# Tuning a minibinder against a DUF4440 domain-containing protein

The target was a DUF4440 domain-containing protein from Cytophagales.

Target sequence: MKTLLLLLASLSAFAQTSTDEAAVRTTIKLMFDGMRKGDSTQIKNTFLPGGSLQTIAKNKEGDVSVRTEDLNKFAASVVKYPAFTLDERLSAMDIKIDAELATAWTPYVFYLKDQKSHCGVNAFTLVKVNGNWKIQSIIDTRRKDNCPDLPKP

Starting binder sequence: MTKAEIRREALEYIAAAKQAIARGASDPELVKLFNDLEDFMLDHDHPDFDDLSEGLGEQMVRILEVLAVQADNRARRRRNGEPQ

Predicted starting complex, target first:
Amino acid sequence: MKTLLLLLASLSAFAQTSTDEAAVRTTIKLMFDGMRKGDSTQIKNTFLPGGSLQTIAKNKEGDVSVRTEDLNKFAASVVKYPAFTLDERLSAMDIKIDAELATAWTPYVFYLKDQKSHCGVNAFTLVKVNGNWKIQSIIDTRRKDNCPDLPKP
Amino acid sequence: MTKAEIRREALEYIAAAKQAIARGASDPELVKLFNDLEDFMLDHDHPDFDDLSEGLGEQMVRILEVLAVQADNRARRRRNGEPQ
């Protein structure tokens, strides 16, 4: 009885963790699919209010800074581009979850109408709010050399 | 850079994008221009340059439109058996 009850509790906890990982993957996928489609509402719906978009930049002197992009301006600009020209392809999603917190490490190559533009890694922070995983922040690196080829989604 | 130098460089980027579009520049050249315009906008995000940011953004949209047309033309030529 005790051993069976502990086994059932362990299986339930494992299933819940697998469900949360799948939900985090879905949130990230929806954001990039929104970018591909030019769907500003889909993009914004994957973020918490006040969610941040940032890029690590390095100038010619080697100085490192962080650029912040306003989410509403970003989502509005995506609508102006022809659909299916912005295409961020991921080679992995390495997800860690603790209760309502998730992080995702996602190496990427960004394509402009099937032409490689740049590559790097996204670091996501997500929060589960009212049963839904939402993006709190993304910060990325960018480089234009040594970018791998990734298959079209 | 001074504000005057920033304004001059932004206008040079806008002009370079317009010229490349008009002459039918290759996809790699257009991608490089898109990236250069984006990098410039991110490096000089300041209210004093909002008018220039609008002009740069318009060229970025135009570049992606041209990339899309050039890709569609290549796909049509392949379907019709035409040389590239």

All structures and binding outcomes described here were computed, not measured.

## Helix 3 and the ring of target Tyr81

The first step was Asp72Tyr, and the model suggested that it left affinity far lower than before. Asp72, on binder helix 3, had only grazed target Lys113, and the tyrosine found no stable partner. Removing a negative charge near that lysine may have been the cost.

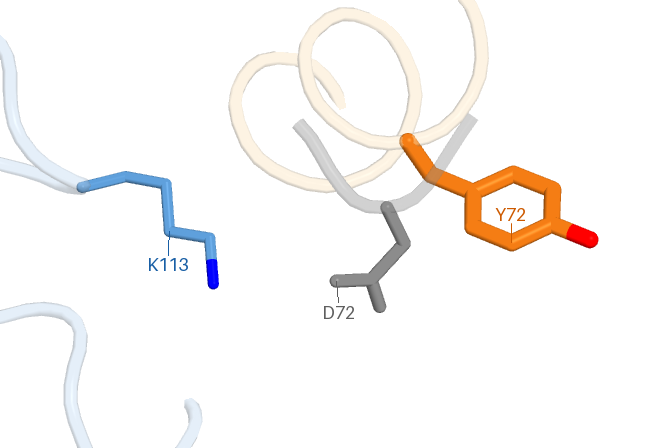
Asp72Tyr beside target Lys113, with the old side chain in gray, the new one in orange and the target in blue. Dashes in these pictures mark polar contacts in a single prediction; the discussion ignores those that don't recur across predictions.

Benchmarked against the starting design, Met41Glu/Met60Lys ranked higher for predicted binding and became the incumbent, the design on which further substitutions were made. Loop position 41 made no lasting contact either way, but Lys60 hydrogen-bonded to target Tyr81, which methionine had merely brushed. That bond plausibly helped, although the substitutions were not separated here. Binder Glu38 meanwhile lost its salt bridge to target Arg142.

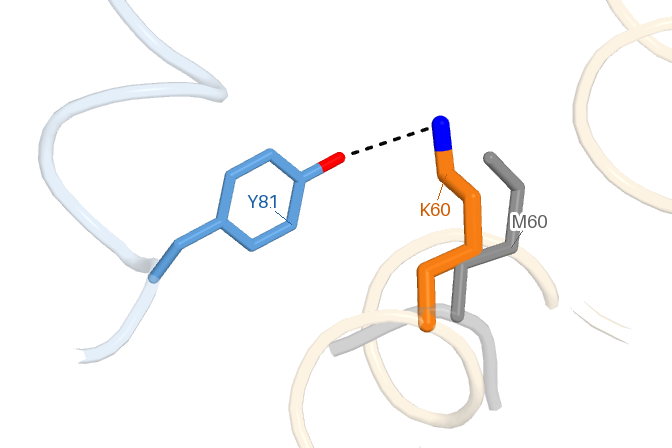
Met60Lys beside target Tyr81.

Phe34Glu/Lys60Ile was modeled next and appeared to impair binding severely. Phe34, on binder helix 2, had rested against target Tyr81 and Leu112, a greasy spot unlikely to welcome a carboxylate, and isoleucine could not replace the Lys60 hydrogen bond. The variant could not be placed reliably on the target, so both explanations were inferences.

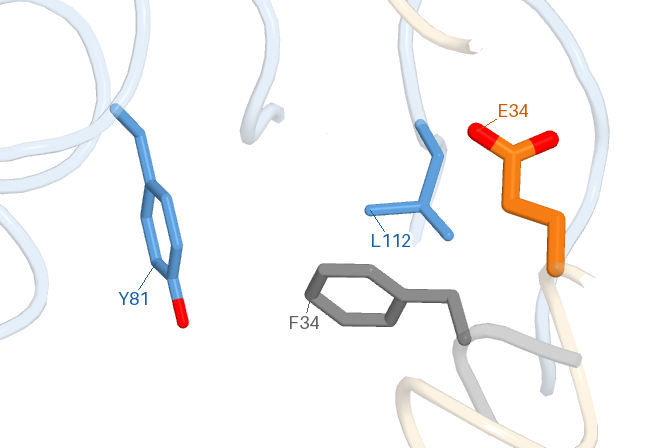
Phe34Glu laid onto the earlier design's pose, with target Tyr81 and Leu112.

## Target Arg142 and the center of the interface

Carrying Glu38Asp, the binder was predicted to bind much like the incumbent, which was retained. The shorter acid formed a salt bridge with target Arg142, where glutamate had only skimmed Arg142 and Tyr81. Binder Leu42 came away from target Glu69, perhaps offsetting the gain.

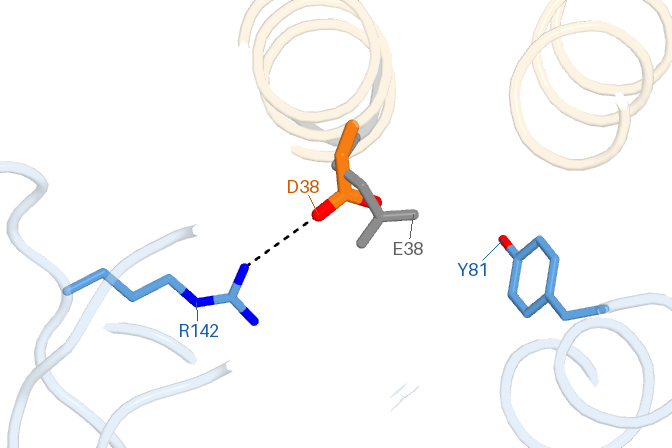
Glu38Asp with target Tyr81 and Arg142.

Lys60Ile on its own was flagged for a large predicted loss of affinity. The side chain could no longer hydrogen-bond to target Tyr81, and again no trustworthy pose emerged. A β-branched residue may also have suited this helical site poorly. Since this substitution sufficed for the collapse, the earlier pair said little about Phe34Glu.

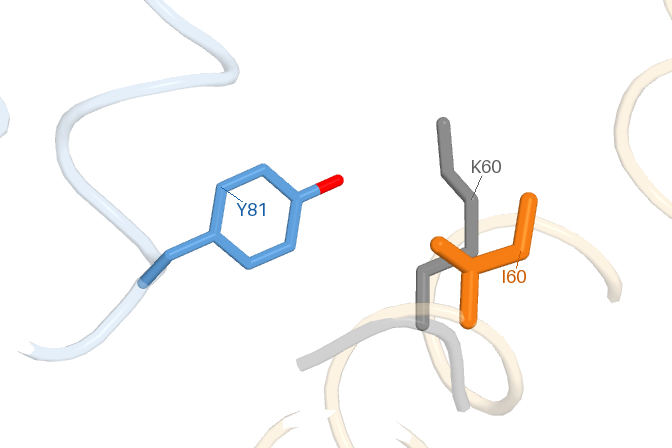
Lys60Ile beside target Tyr81.

Following Leu64Ala, the target was expected to be bound better than by the incumbent, and the alanine was carried forward. Leucine on helix 3 had touched target Tyr81, Pro82, Thr85 and Leu112, whereas alanine reached only Tyr81. Elsewhere, binder Glu38 regained target Arg142 and binder Leu42 made a backbone hydrogen bond to target Arg67.

There were costs: binder Val31, Leu42 and Asp45 lost target Leu112, Glu69 and Lys73, respectively, and binder Asp27 approached the like charge of target Asp114. My reading was that the smaller side chain let the whole binder settle more favorably.

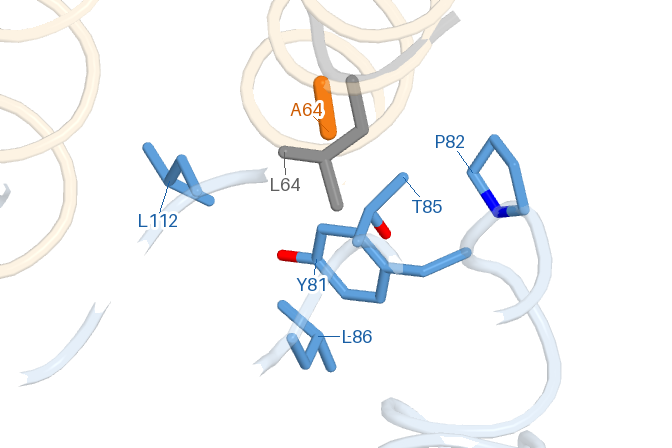
Leu64Ala among target Tyr81, Pro82, Thr85, Leu86 and Leu112.

## Helix 1

For Glu12Gln, the model suggested that affinity stayed about where it was, and the incumbent stood. Neither side chain engaged the target from this position on helix 1.

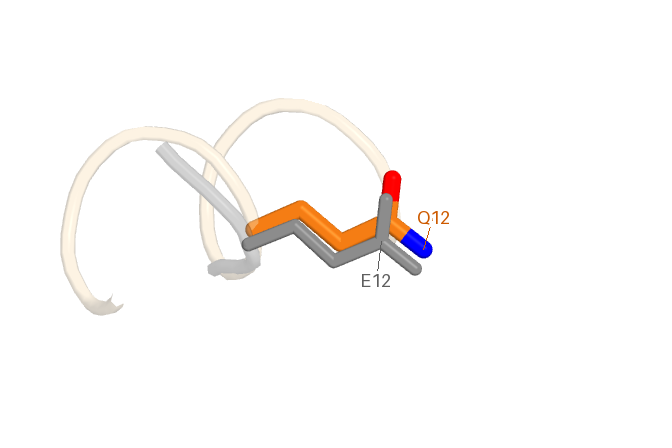
Glu12Gln, with no target residue near enough to be drawn.

## Helix 3 and the loop before it

Compared with the incumbent, Lys60Glu/Leu67Glu ranked far lower for computed binding. Lys60 had by now only a glancing contact with target Tyr81; Glu60 instead lay against target Pro82 and paired with target Lys113. Glu67 gave up the leucine's packing against target Leu112. The binder shifted, its Asp27 moving from target Gln115 to Lys113. The new salt bridges apparently could not make up for the lost leucine contact and altered seating.

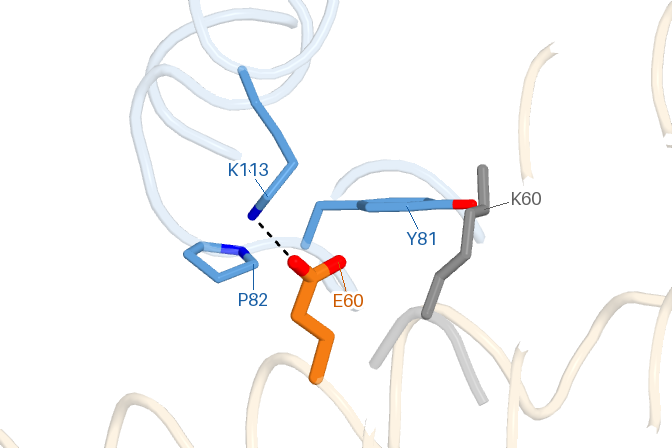
Lys60Glu with target Tyr81, Pro82 and Lys113, the old binder laid onto the new pose.

When His44Glu/Ala71Gly was modeled, it appeared to enhance binding, and both substitutions joined the incumbent. In the binder loop, histidine had lacked a steady partner, while Glu44 formed a salt bridge with target Lys73. On helix 3, Gly71 only skirted target Lys113 and Asp114, where alanine had leaned on the lysine. Target Arg67 passed from binder Leu42 to binder Glu38 and Glu41, and binder Ala68 settled onto target Pro82. Either substitution could have driven the gain.

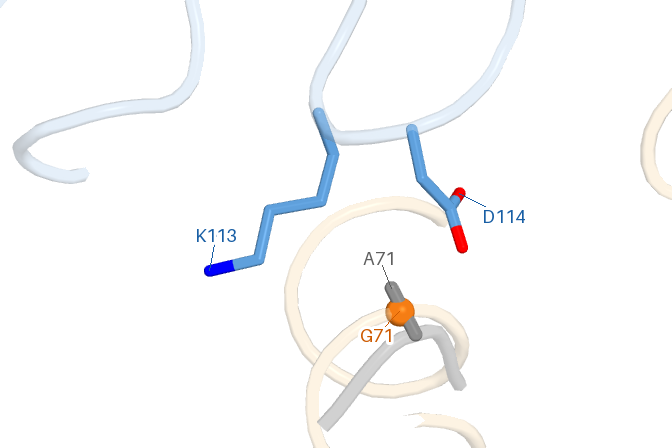
Ala71Gly beside target Lys113 and Asp114.

With Val61Asp/Glu65Phe, the binder was predicted to bind far worse than the incumbent. Valine had packed against target Lys80 and Tyr81, and aspartate made a salt bridge to the former and a hydrogen bond to the latter. Phe65 sat on target Pro82 as glutamate had, while binder Arg74 lost its salt bridge to target Asp114. Stripping water from a carboxylate at 61 may have cost more than its new bonds repaid.

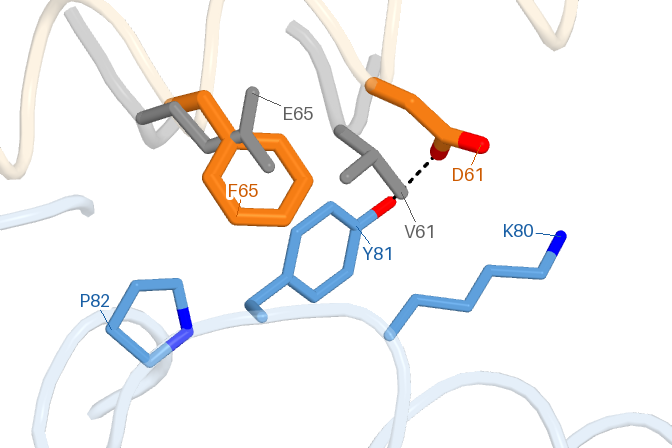
Val61Asp/Glu65Phe against target Lys80, Tyr81 and Pro82.

The double reversion Lys60Met/Gly71Ala was flagged for a predicted drop in affinity. Either residue at 60 just grazed target Tyr81. Ala71 pressed on target Lys113 again, and binder Ala68 moved from target Pro82 to Lys113. This hinted that glycine allowed a better placement of helix 3, though the lost charge at 60 could also have mattered.

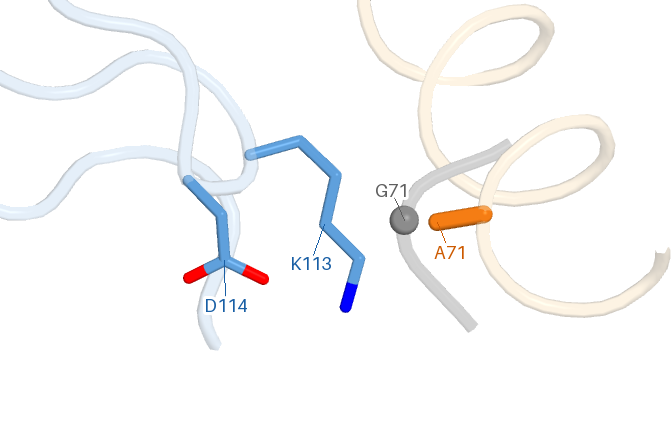
Gly71Ala beside target Lys113 and Asp114.

## Both helices around target Tyr81 and Leu112

After Asp27Val/Phe34Val, the target was expected to be bound far more weakly than by the incumbent. Asp27 had lain against target Gln115, close to the like-charged Asp114, and Phe34 had spanned target Tyr81 and Leu112. No dependable pose remained to inspect. I suspected that valine was too short to replace the ring, but position 27 could not be excluded.

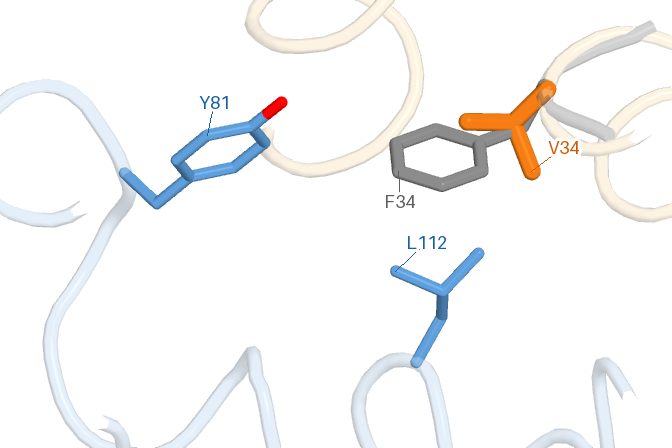
Phe34Val laid onto the earlier design's pose, with target Tyr81 and Leu112.

The model suggested that Ala64Leu/Gly71Ala left affinity far lower than before. Leu64 added target Pro82 and Leu112 to its Tyr81 contact, and Ala71 returned to target Lys113. However, binder Leu67 lost target Leu112, and binder Glu38 lost its bridge to target Arg142 and neared the like charge of target Glu69. Together with the earlier Leu64Ala step, this argued that bulk at 64 disturbed contacts elsewhere.

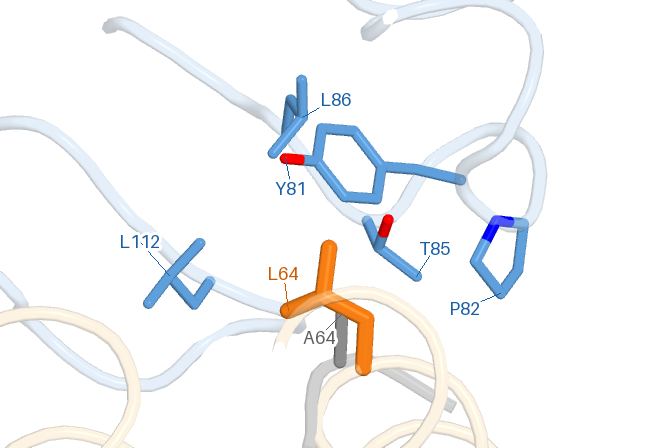
Ala64Leu among target Tyr81, Pro82, Thr85, Leu86 and Leu112.

## Helix 2 along the target's strands

Set against the incumbent, Phe34Tyr/Asn35Tyr ranked lower for predicted binding. Tyr34 kept the ring's contacts and added target Phe110. Tyr35 lay against target His118 and Lys144 but forfeited the asparagine's hydrogen bonds to the backbone and side chain of target Ser117. Binder Asp39 and Arg74 also lost their salt bridges to target Lys144 and Asp114. Extra packing seemed a poor exchange for those polar bonds.

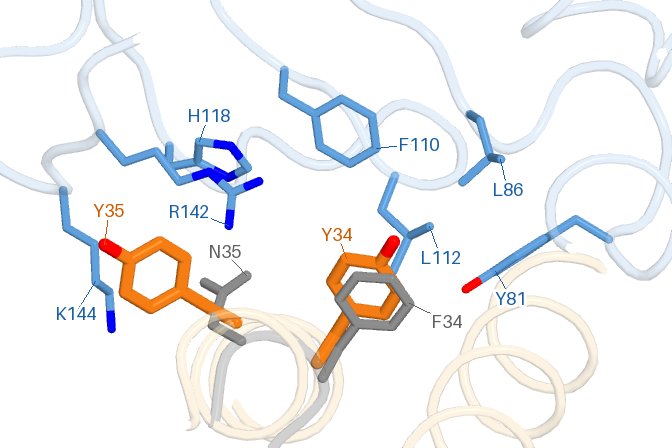
Phe34Tyr/Asn35Tyr with target residues including Tyr81, Phe110, Leu112, His118 and Lys144.

The next step modeled Glu38Trp/Glu65Ile, which appeared to impair binding. Trp38 covered target Thr55, Arg67 and Arg142 and kept the backbone hydrogen bond to Arg67, while the Arg142 salt bridge passed to binder Asp39. Ile65 stayed on target Pro82. Binder Glu41 left target Arg67, and binder Arg74 left target Asp114. Removing acids opposite a basic surface may have outweighed the added contact.

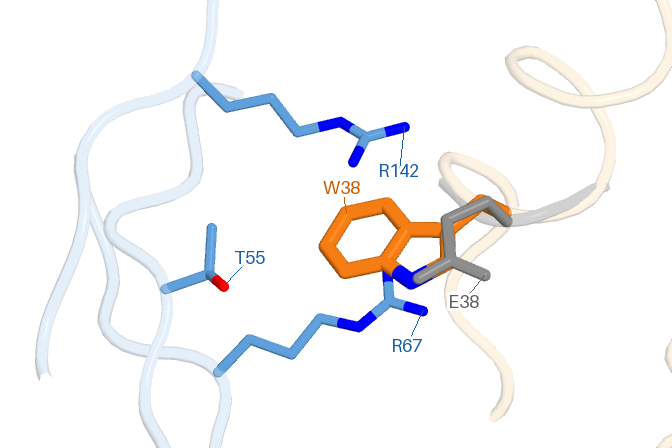
Glu38Trp against target Thr55, Arg67 and Arg142.

## The charged rim at target Lys113, Asp114 and Arg142

Carrying Asp72Tyr, now in the updated background, the binder was predicted to bind worse than the incumbent. Here Asp72 had a true salt bridge to target Lys113, and tyrosine again held on to nothing. Binder Leu67 and Ala68 moved onto that lysine, with Ala68 leaving target Pro82. Both tests thus pointed toward an acid at 72.

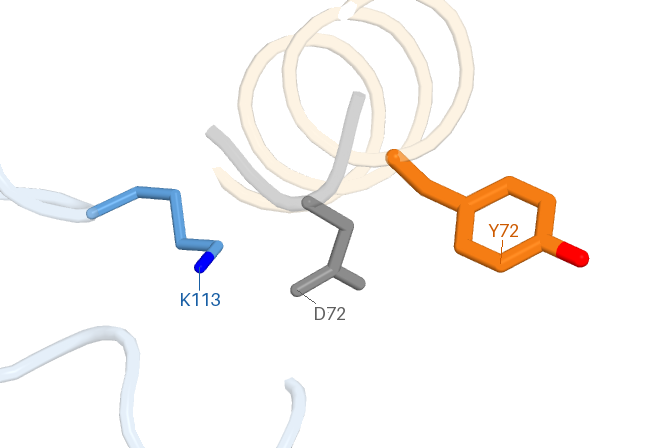
Asp72Tyr beside target Lys113.

Arg74His drew a flag for a computed loss of affinity. Arginine had reached from helix 3 to form a salt bridge with target Asp114, whereas histidine, shorter and mostly neutral, made no persistent contact. Binder Ala68 also slipped off target Pro82. The site probably needed both reach and positive charge.

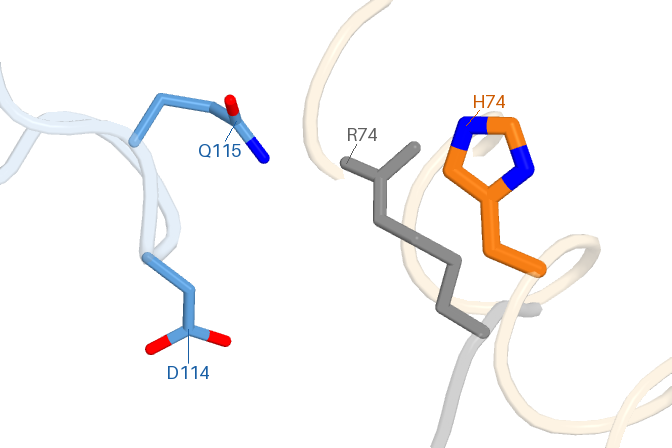
Arg74His near target Asp114 and Gln115.

Following Glu38Gln/Arg74His, the target was expected to be bound less well than by the incumbent. Gln38 preserved the backbone hydrogen bond to target Arg67 but not the salt bridge to target Arg142, and His74 again missed target Asp114. Because Arg74His had already ranked lower alone, the glutamine's share was unresolved.

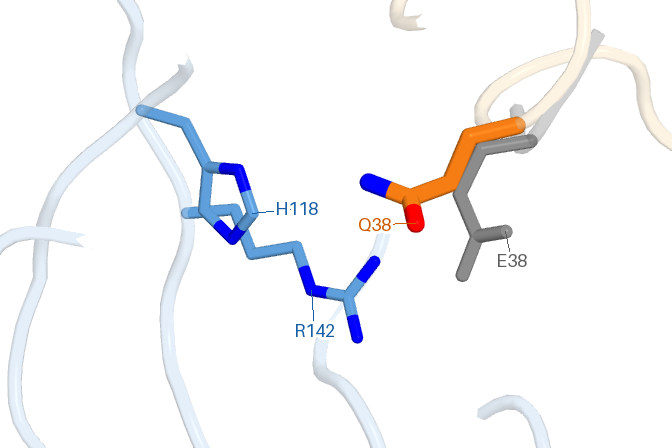
Glu38Gln near target His118 and Arg142.

## The interface as a whole

The best design carried Met41Glu/His44Glu/Met60Lys/Leu64Ala/Ala71Gly. It ranked far above the start for predicted binding, with a confidently modeled interface.

Final binder sequence: MTKAEIRREALEYIAAAKQAIARGASDPELVKLFNDLEDFELDEDHPDFDDLSEGLGEQKVRIAEVLAVQGDNRARRRRNGEPQ

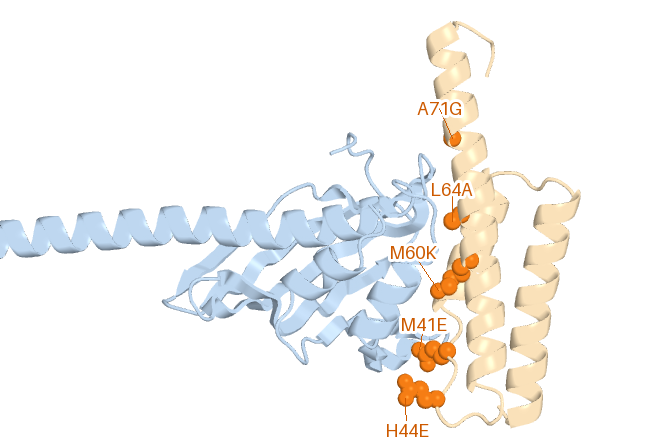
The final complex, with the target in pale blue, the binder in pale orange and side chains that differ from the start as orange spheres.

The predictions favored a nonpolar center, with binder Phe34, Val61 and Leu67 over target Tyr81 and Leu112, and a small residue at 64. Around it they favored matched polar partners: binder Asn35 for target Ser117, binder acids at 38, 39, 44 and 72 for target Arg142, Lys144, Lys73 and Lys113, respectively, and binder Arg74 for target Asp114. Aspartate served about as well as glutamate at 38 when tested. Single substitutions supported binder Lys60, Ala64, Asp72 and Arg74, while the other preferences, including Gly71, rested on paired changes or contacts alone.

The predictions disfavored isoleucine at 60, leucine at 64 and loss of charge at 72 or 74. With less certainty, they also disfavored acids at 61 or 67, loss of the ring at 34, and large aromatics at 35 or 38. A side chain that touched more of the target was often no improvement when the rest of the binder lost its partners.